Antibody variants against a HigA family antidote protein

Our target is the HigA family addiction module antidote protein: MAKLLDEIHPGEILIEDFLRPMGISARRLASDIDVSPSRISEIIHGHRPITADTALRLGLFFGMEPRFWLNLQAEYDMRMAERQARDKIAPRIRSLEGRGQDVRRRSSLHPRNS

We start from this antibody Fv, its heavy chain (HC) and light chain (LC) each numbered sequentially: VH: QVQLQESGPGLVKPSETLSLTCTVSGFISSKDYWHWVRQAPGKGLEWLGVIRLSGETAYNTPFTSRLTISVDTSKNQFSLKLSSVTAADTAVYYCARAKHRAFDHWGQGTLVTVSS VL: EIVLTQSPDFQSVTPKEKVTITCRASQSVVVFLHWYQQKPDQSPKLLIKHANILNSGIPSRFSGSGSGTDFTLTINSLEAEDAATYYCQQGYEALSTFGQGTKLEIK

Every structure and outcome we discuss is a computed prediction, not a measurement.

1. We begin with HC R101I and LC Y92Q. HC Arg101 lies against target Leu5 and Ile8 and hydrogen-bonds to the Asp6 backbone, while LC Tyr92 engages target Glu75 and Arg79. This variant is a poorer predicted binder than the start. Glutamine preserves most of the tyrosine's contacts, but isoleucine keeps only Ile8, so the likelier cost is a looser hold on the target's N-terminal loop.

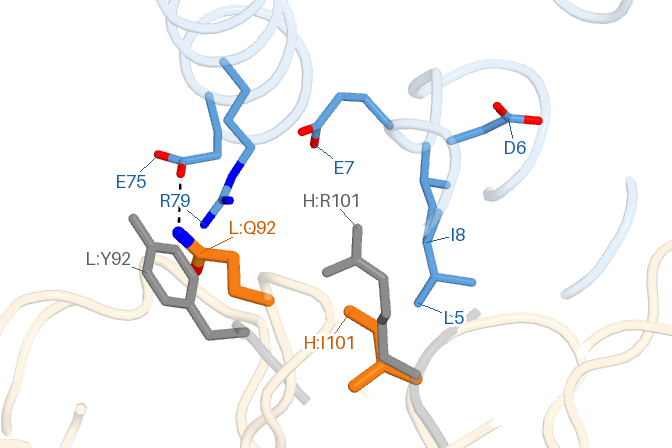
LC Y92Q and HC R101I with target Leu5 to Ile8, Glu75 and Arg79, showing old side chains in gray, new ones in orange and target residues in blue. Throughout, dashed lines are the polar contacts of just the one model drawn; some don't hold up in repeat predictions, and the text doesn't count them.

2. Next, HC R101L replaces the same arginine, and LC V30Y replaces a valine touching target Asn71 and Glu75. Predicted affinity is lower. Leucine only grazes Leu5, and tyrosine reaches just Glu75. Either loss could be responsible.

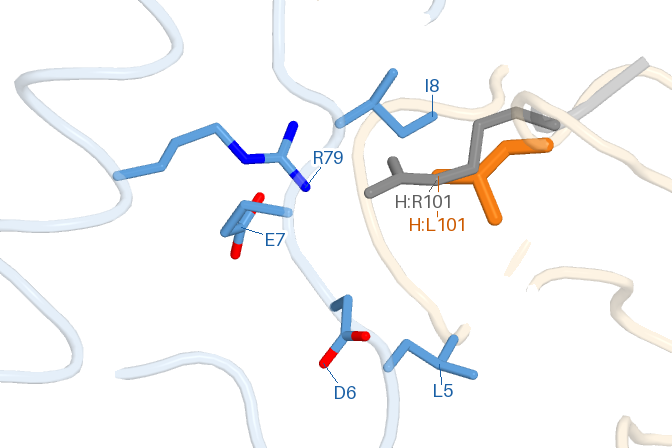
HC R101L beside target Leu5 to Ile8 and Arg79.

3. HC R101T and LC Y92K revisit the arginine on the target's loop and the tyrosine at target Glu75 and Arg79. Predicted affinity is about the same, and the start remains the running best. Threonine hardly reaches Leu5, and lysine keeps only the backbone hydrogen bond to Arg79. LC Ala94 picks up target Leu4, but the contacts do not really explain this tolerance.

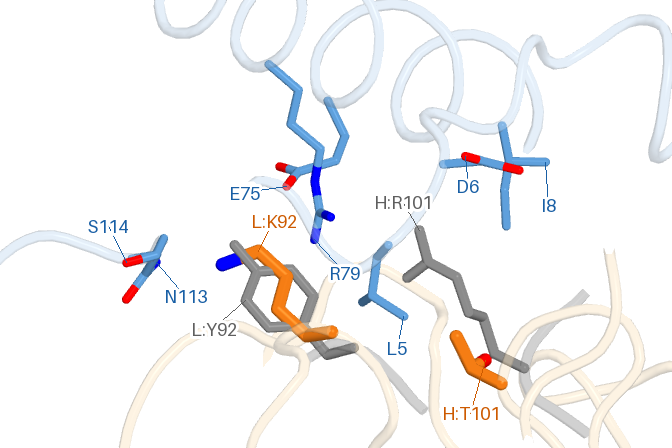
LC Y92K and HC R101T with target Leu5, Asp6, Ile8, Glu75 and Arg79.

4. Now take HC R52Q with LC K49S. HC Arg52 holds target Leu4 and forms a salt bridge with Asp6; LC Lys49, a framework residue, forms one with target Asp17. The modelled interaction gets weaker. Glutamine still hydrogen-bonds to Asp6, but both salt bridges disappear, suggesting that these aspartates prefer positive partners.

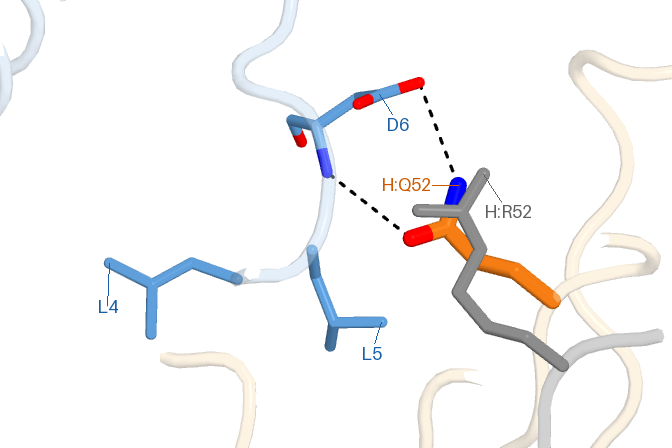
HC R52Q beside target Leu4, Leu5 and Asp6.

5. Here we pair LC N52R with LC Y92Q. The asparagine only brushes target Met64 and Phe68, while the tyrosine rests on target Glu75 and Arg79. This variant is a better predicted binder and becomes the running best. Arginine lies against Met64 and Phe68, glutamine hydrogen-bonds to Glu75 and Arg79, and HC Arg101 gains a salt bridge with target Glu7. Covering the hydrophobic patch with a longer side chain may help, though we cannot separate the mutations.

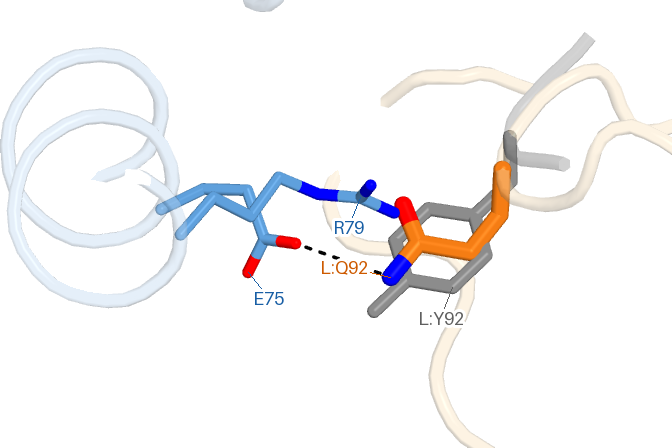
LC Y92Q beside target Glu75 and Arg79.

6. From there, LC F32T changes a ring touching target Leu72, and LC R52K changes the arginine over target Met64 and Phe68. The pair is computed to be unfavorable. Threonine makes no lasting contact, and lysine leaves the patch for a salt bridge with target Glu65. That bridge apparently cannot make up for the lost packing.

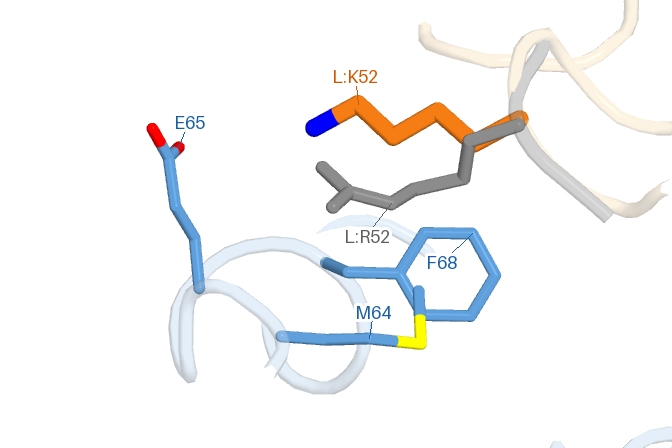
LC R52K with target Met64, Glu65 and Phe68.

7. Consider HC Y33W with LC E93Y. HC Tyr33 nestles against target Leu4 and Leu5 and hydrogen-bonds to the backbone of Leu4 and Asp6; LC Glu93 just skims Leu5. Predicted affinity is far lower. Tryptophan touches only Asp6, both HC Arg52 and HC Arg101 lose loop contacts, and the new LC tyrosine meets target Arg79. A bulkier ring without the hydroxyl plausibly unsettles the whole loop.

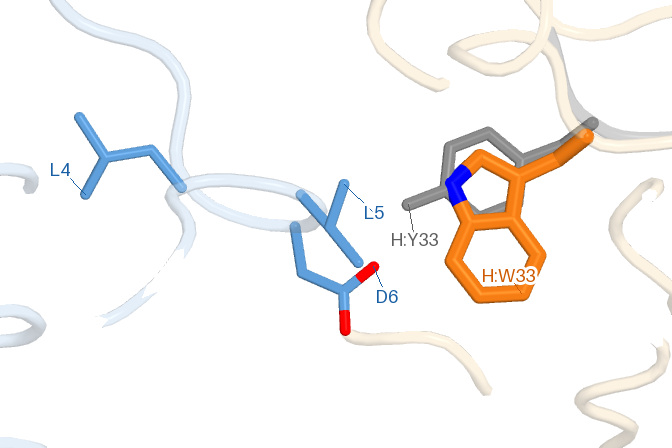
HC Y33W beside target Leu4, Leu5 and Asp6.

8. LC R52L and LC I53W alter neighbors, the arginine on target Met64 and Phe68 and the isoleucine on target Phe18 and Phe68. The modelled interaction is essentially unchanged, so neither is kept. Leucine covers the same patch, hinting that charge is dispensable there. Tryptophan reaches target Phe18, Met22, Phe62 and the Asp17 backbone, but polar contacts lost elsewhere may offset this.

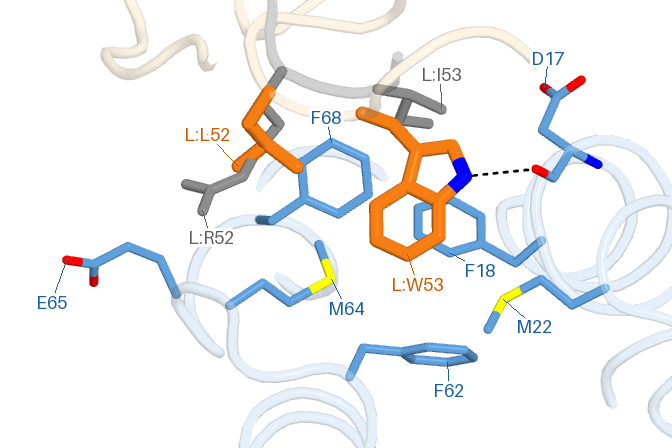
LC I53W and R52L among target Asp17, Phe18, Met22, Phe62, Met64 and Phe68.

9. HC R101S comes with LC R52K. The first arginine spans target Leu5 to Ile8, and the second covers target Met64 and Phe68. We get a poorer predicted binder. Serine has no stable contact, lysine keeps only Met64, and HC Tyr33 and HC Arg52 lose their hydrogen bonds to target Leu4. Both sites probably contribute.

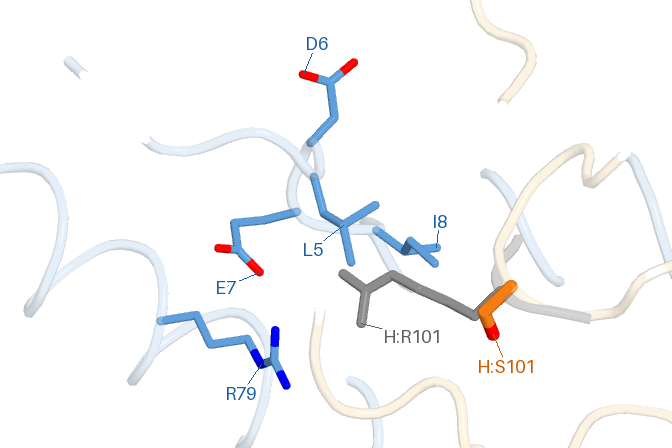
HC R101S with target Leu5 to Ile8 and Arg79.

10. With HC Y33I and LC K49R, we change the tyrosine bonded to the target's loop backbone and the lysine paired with target Asp17. The combination is computed to be unfavorable. Arginine preserves the salt bridge, whereas isoleucine touches only target Leu5 and has no hydroxyl to offer. That points toward the missing tyrosine.

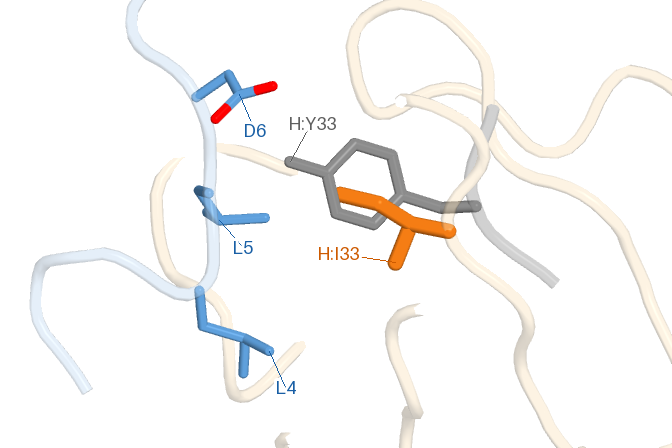
HC Y33I beside target Leu4, Leu5 and Asp6.

11. Now we combine HC H100L with LC Q92Y. The histidine sits among target Ile8, Glu12, Ile13 and Glu16, hydrogen-bonding to Glu12 and Asp17; the glutamine bonds to target Glu75 and Arg79. The modelled interaction gets stronger, and both mutations carry forward. Leucine fills the same site without the hydrogen bonds, and tyrosine again lies along Glu75 and Arg79. The target's isoleucines and glutamate carbon chains may suit a nonpolar partner, though the restored tyrosine could share the credit.

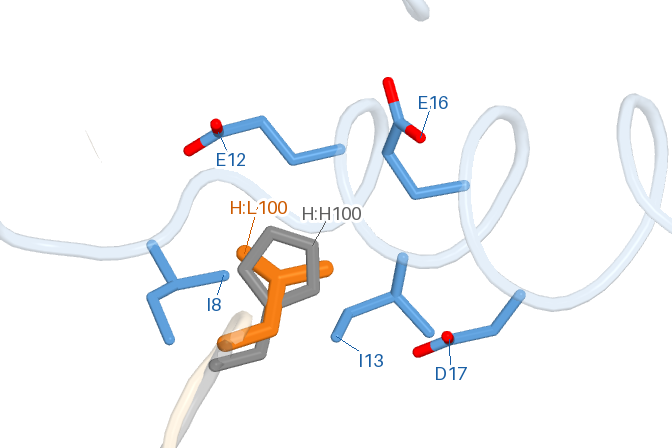
HC H100L among target Ile8, Glu12, Ile13, Glu16 and Asp17.

12. HC R52L and HC T57N replace the arginine holding target Leu4 and Asp6 and a threonine at the edge of Leu4. Predicted affinity is lower than for the running best. Asparagine stays peripheral, and leucine still touches Leu4 but loses the backbone hydrogen bond and the Asp6 salt bridge. As with glutamine earlier, the missing charge is a likely cause.

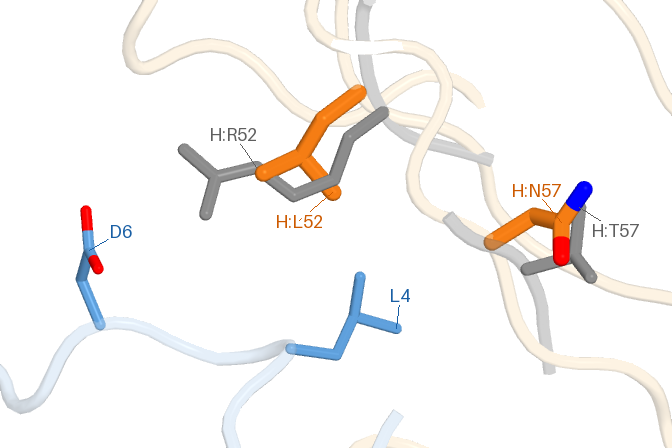
HC R52L and T57N with target Leu4 and Asp6.

13. Next come HC Y33L and LC I53T. The tyrosine grips target Leu4 to Asp6, and the isoleucine contacts target Asp17, Phe18 and Phe68. The result is a poorer predicted binder. Leucine scarcely meets the loop, and threonine keeps Asp17 but neither phenylalanine. Lost backbone bonds and lost hydrophobic contact could both matter.

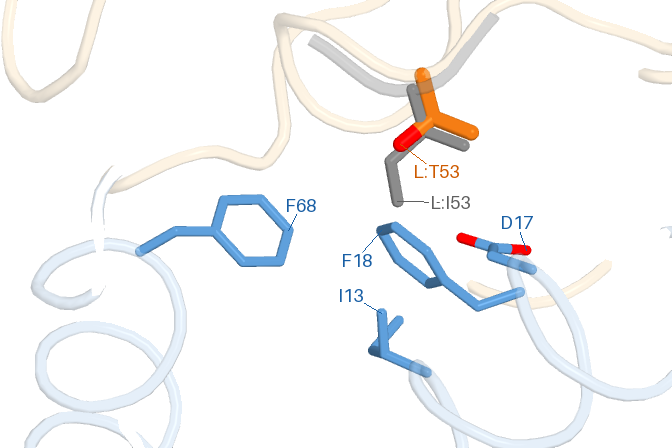
LC I53T among target Ile13, Asp17, Phe18 and Phe68.

14. HC K99R changes a lysine salt-bridged to target Glu16. Alongside it, LC R52I changes the arginine that covers target Met64 and Phe68 and by now pairs with Glu65. Predicted affinity is higher, making this the running best. HC Arg99 has no persistent contact, isoleucine rests on Phe68, and HC Arg101 regains the bridge to target Glu7 that it lost in variant 11. A compact hydrophobic residue may suit Phe68, but with other salt bridges gone, the contacts explain little.

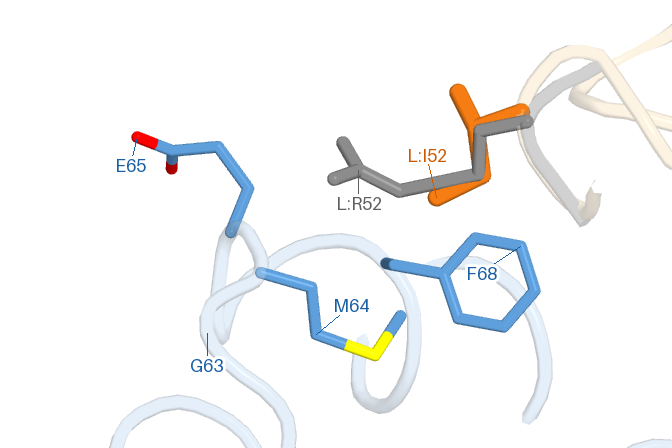
LC R52I beside target Gly63, Met64, Glu65 and Phe68.

15. HC L100F and LC I52T replace the leucine among target Ile8, Glu12, Ile13 and Glu16 and the isoleucine on target Phe68. The modelled interaction weakens. Phenylalanine keeps the same neighbors, while threonine nearly loses Phe68. Reduced packing there is a plausible reason, although the larger ring may also fit less well.

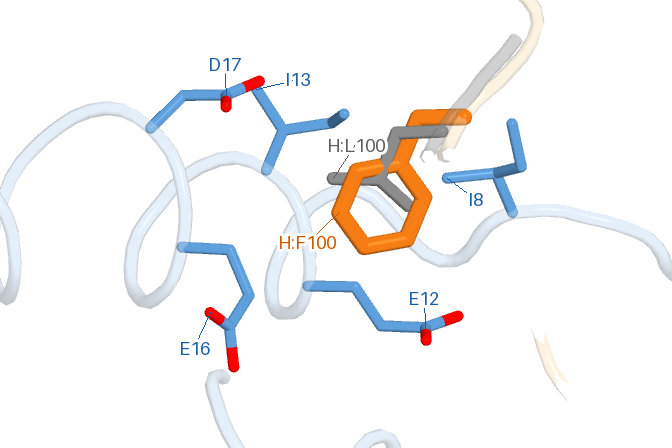
HC L100F among target Ile8, Glu12, Ile13, Glu16 and Asp17.

16. Take HC R101K with LC I53L. The arginine runs along target Leu5 to Ile8, and the isoleucine touches target Asp17, Phe18 and Phe68. These mutations are computed to be unfavorable together. Lysine retains only Ile8, and leucine loses Phe68. Matching charge or hydrophobicity seems insufficient when the shape changes.

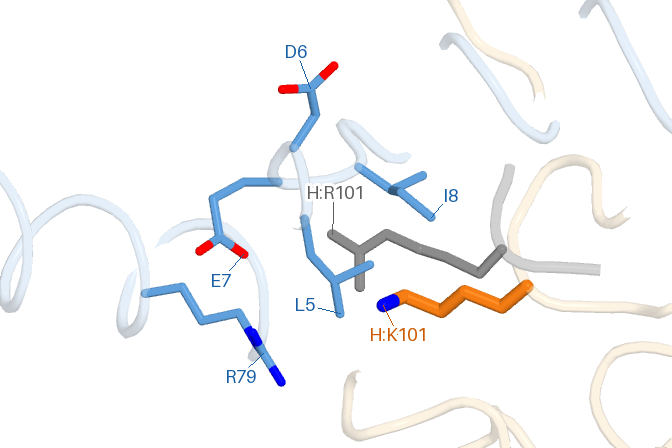
HC R101K with target Leu5 to Ile8 and Arg79.

17. HC Y59T changes a tyrosine with no regular target contact, and LC A94V an alanine touching target Leu5. Predicted affinity holds roughly level, so the running best stays. Threonine also remains clear of the target, and valine adds target Leu4, apparently to little effect.

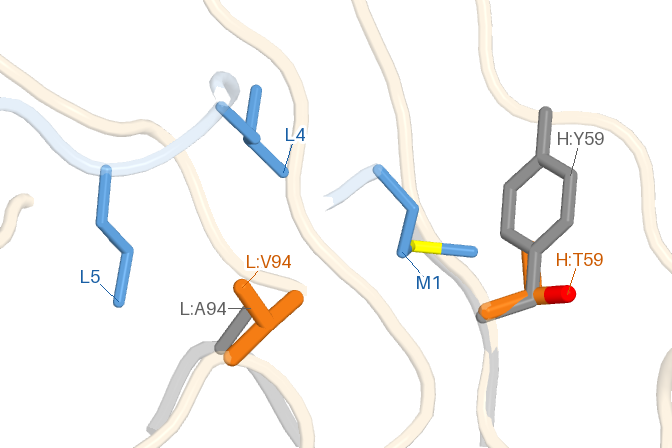
LC A94V and HC Y59T with target Met1, Leu4 and Leu5.

The best design overall is variant 14, a far better predicted binder than the start, with a confidently modelled interface. Its net changes are HC K99R, HC H100L and LC N52I, since LC position 92 returns to tyrosine.

Here is its sequence: VH: QVQLQESGPGLVKPSETLSLTCTVSGFISSKDYWHWVRQAPGKGLEWLGVIRLSGETAYNTPFTSRLTISVDTSKNQFSLKLSSVTAADTAVYYCARARLRAFDHWGQGTLVTVSS VL: EIVLTQSPDFQSVTPKEKVTITCRASQSVVVFLHWYQQKPDQSPKLLIKHAIILNSGIPSRFSGSGSGTDFTLTINSLEAEDAATYYCQQGYEALSTFGQGTKLEIK

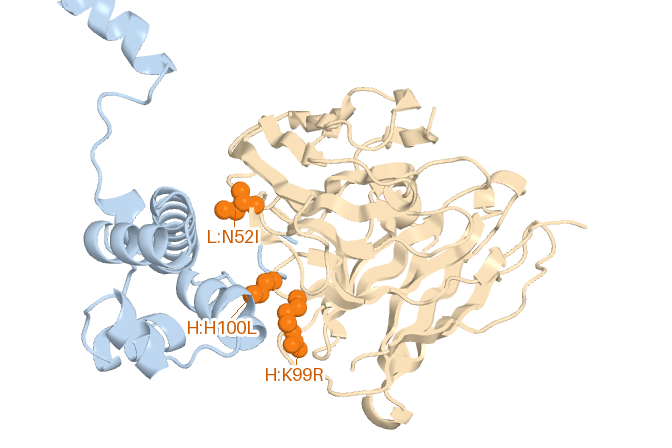
The whole final complex, with the target pale blue, the binder pale orange and the side chains that differ from the start as orange spheres.

So what does this target want? Mutations always come in pairs here, so our reading of each position is an inference. At the target's loop from Leu4 to Ile8, the predictions favor side chains that both pack and hydrogen-bond to the backbone: HC Tyr33, HC Arg52 and HC Arg101, with the arginines also pairing with target Asp6 and Glu7.

Across the target's helices, they favor mostly nonpolar partners: HC Leu100 at Glu12, Ile13 and Glu16, LC Ile52 on Phe68, and LC Ile53 on Phe18 and Phe68. LC Val30, Val31, Phe32 and His50 extend that surface. Around it, LC Lys49 supplies a positive charge for target Asp17, and LC Tyr92 hydrogen-bonds to target Glu75 and Arg79.

The predictions disfavor replacing HC Tyr33, neutralizing HC Arg52, or putting small, polar threonine at LC positions 32, 52 or 53. Replacing HC Arg101 accompanies lower predicted affinity in all but one variant. And extra contact from a larger residue, as at LC positions 53 and 94, need not bring a predicted gain.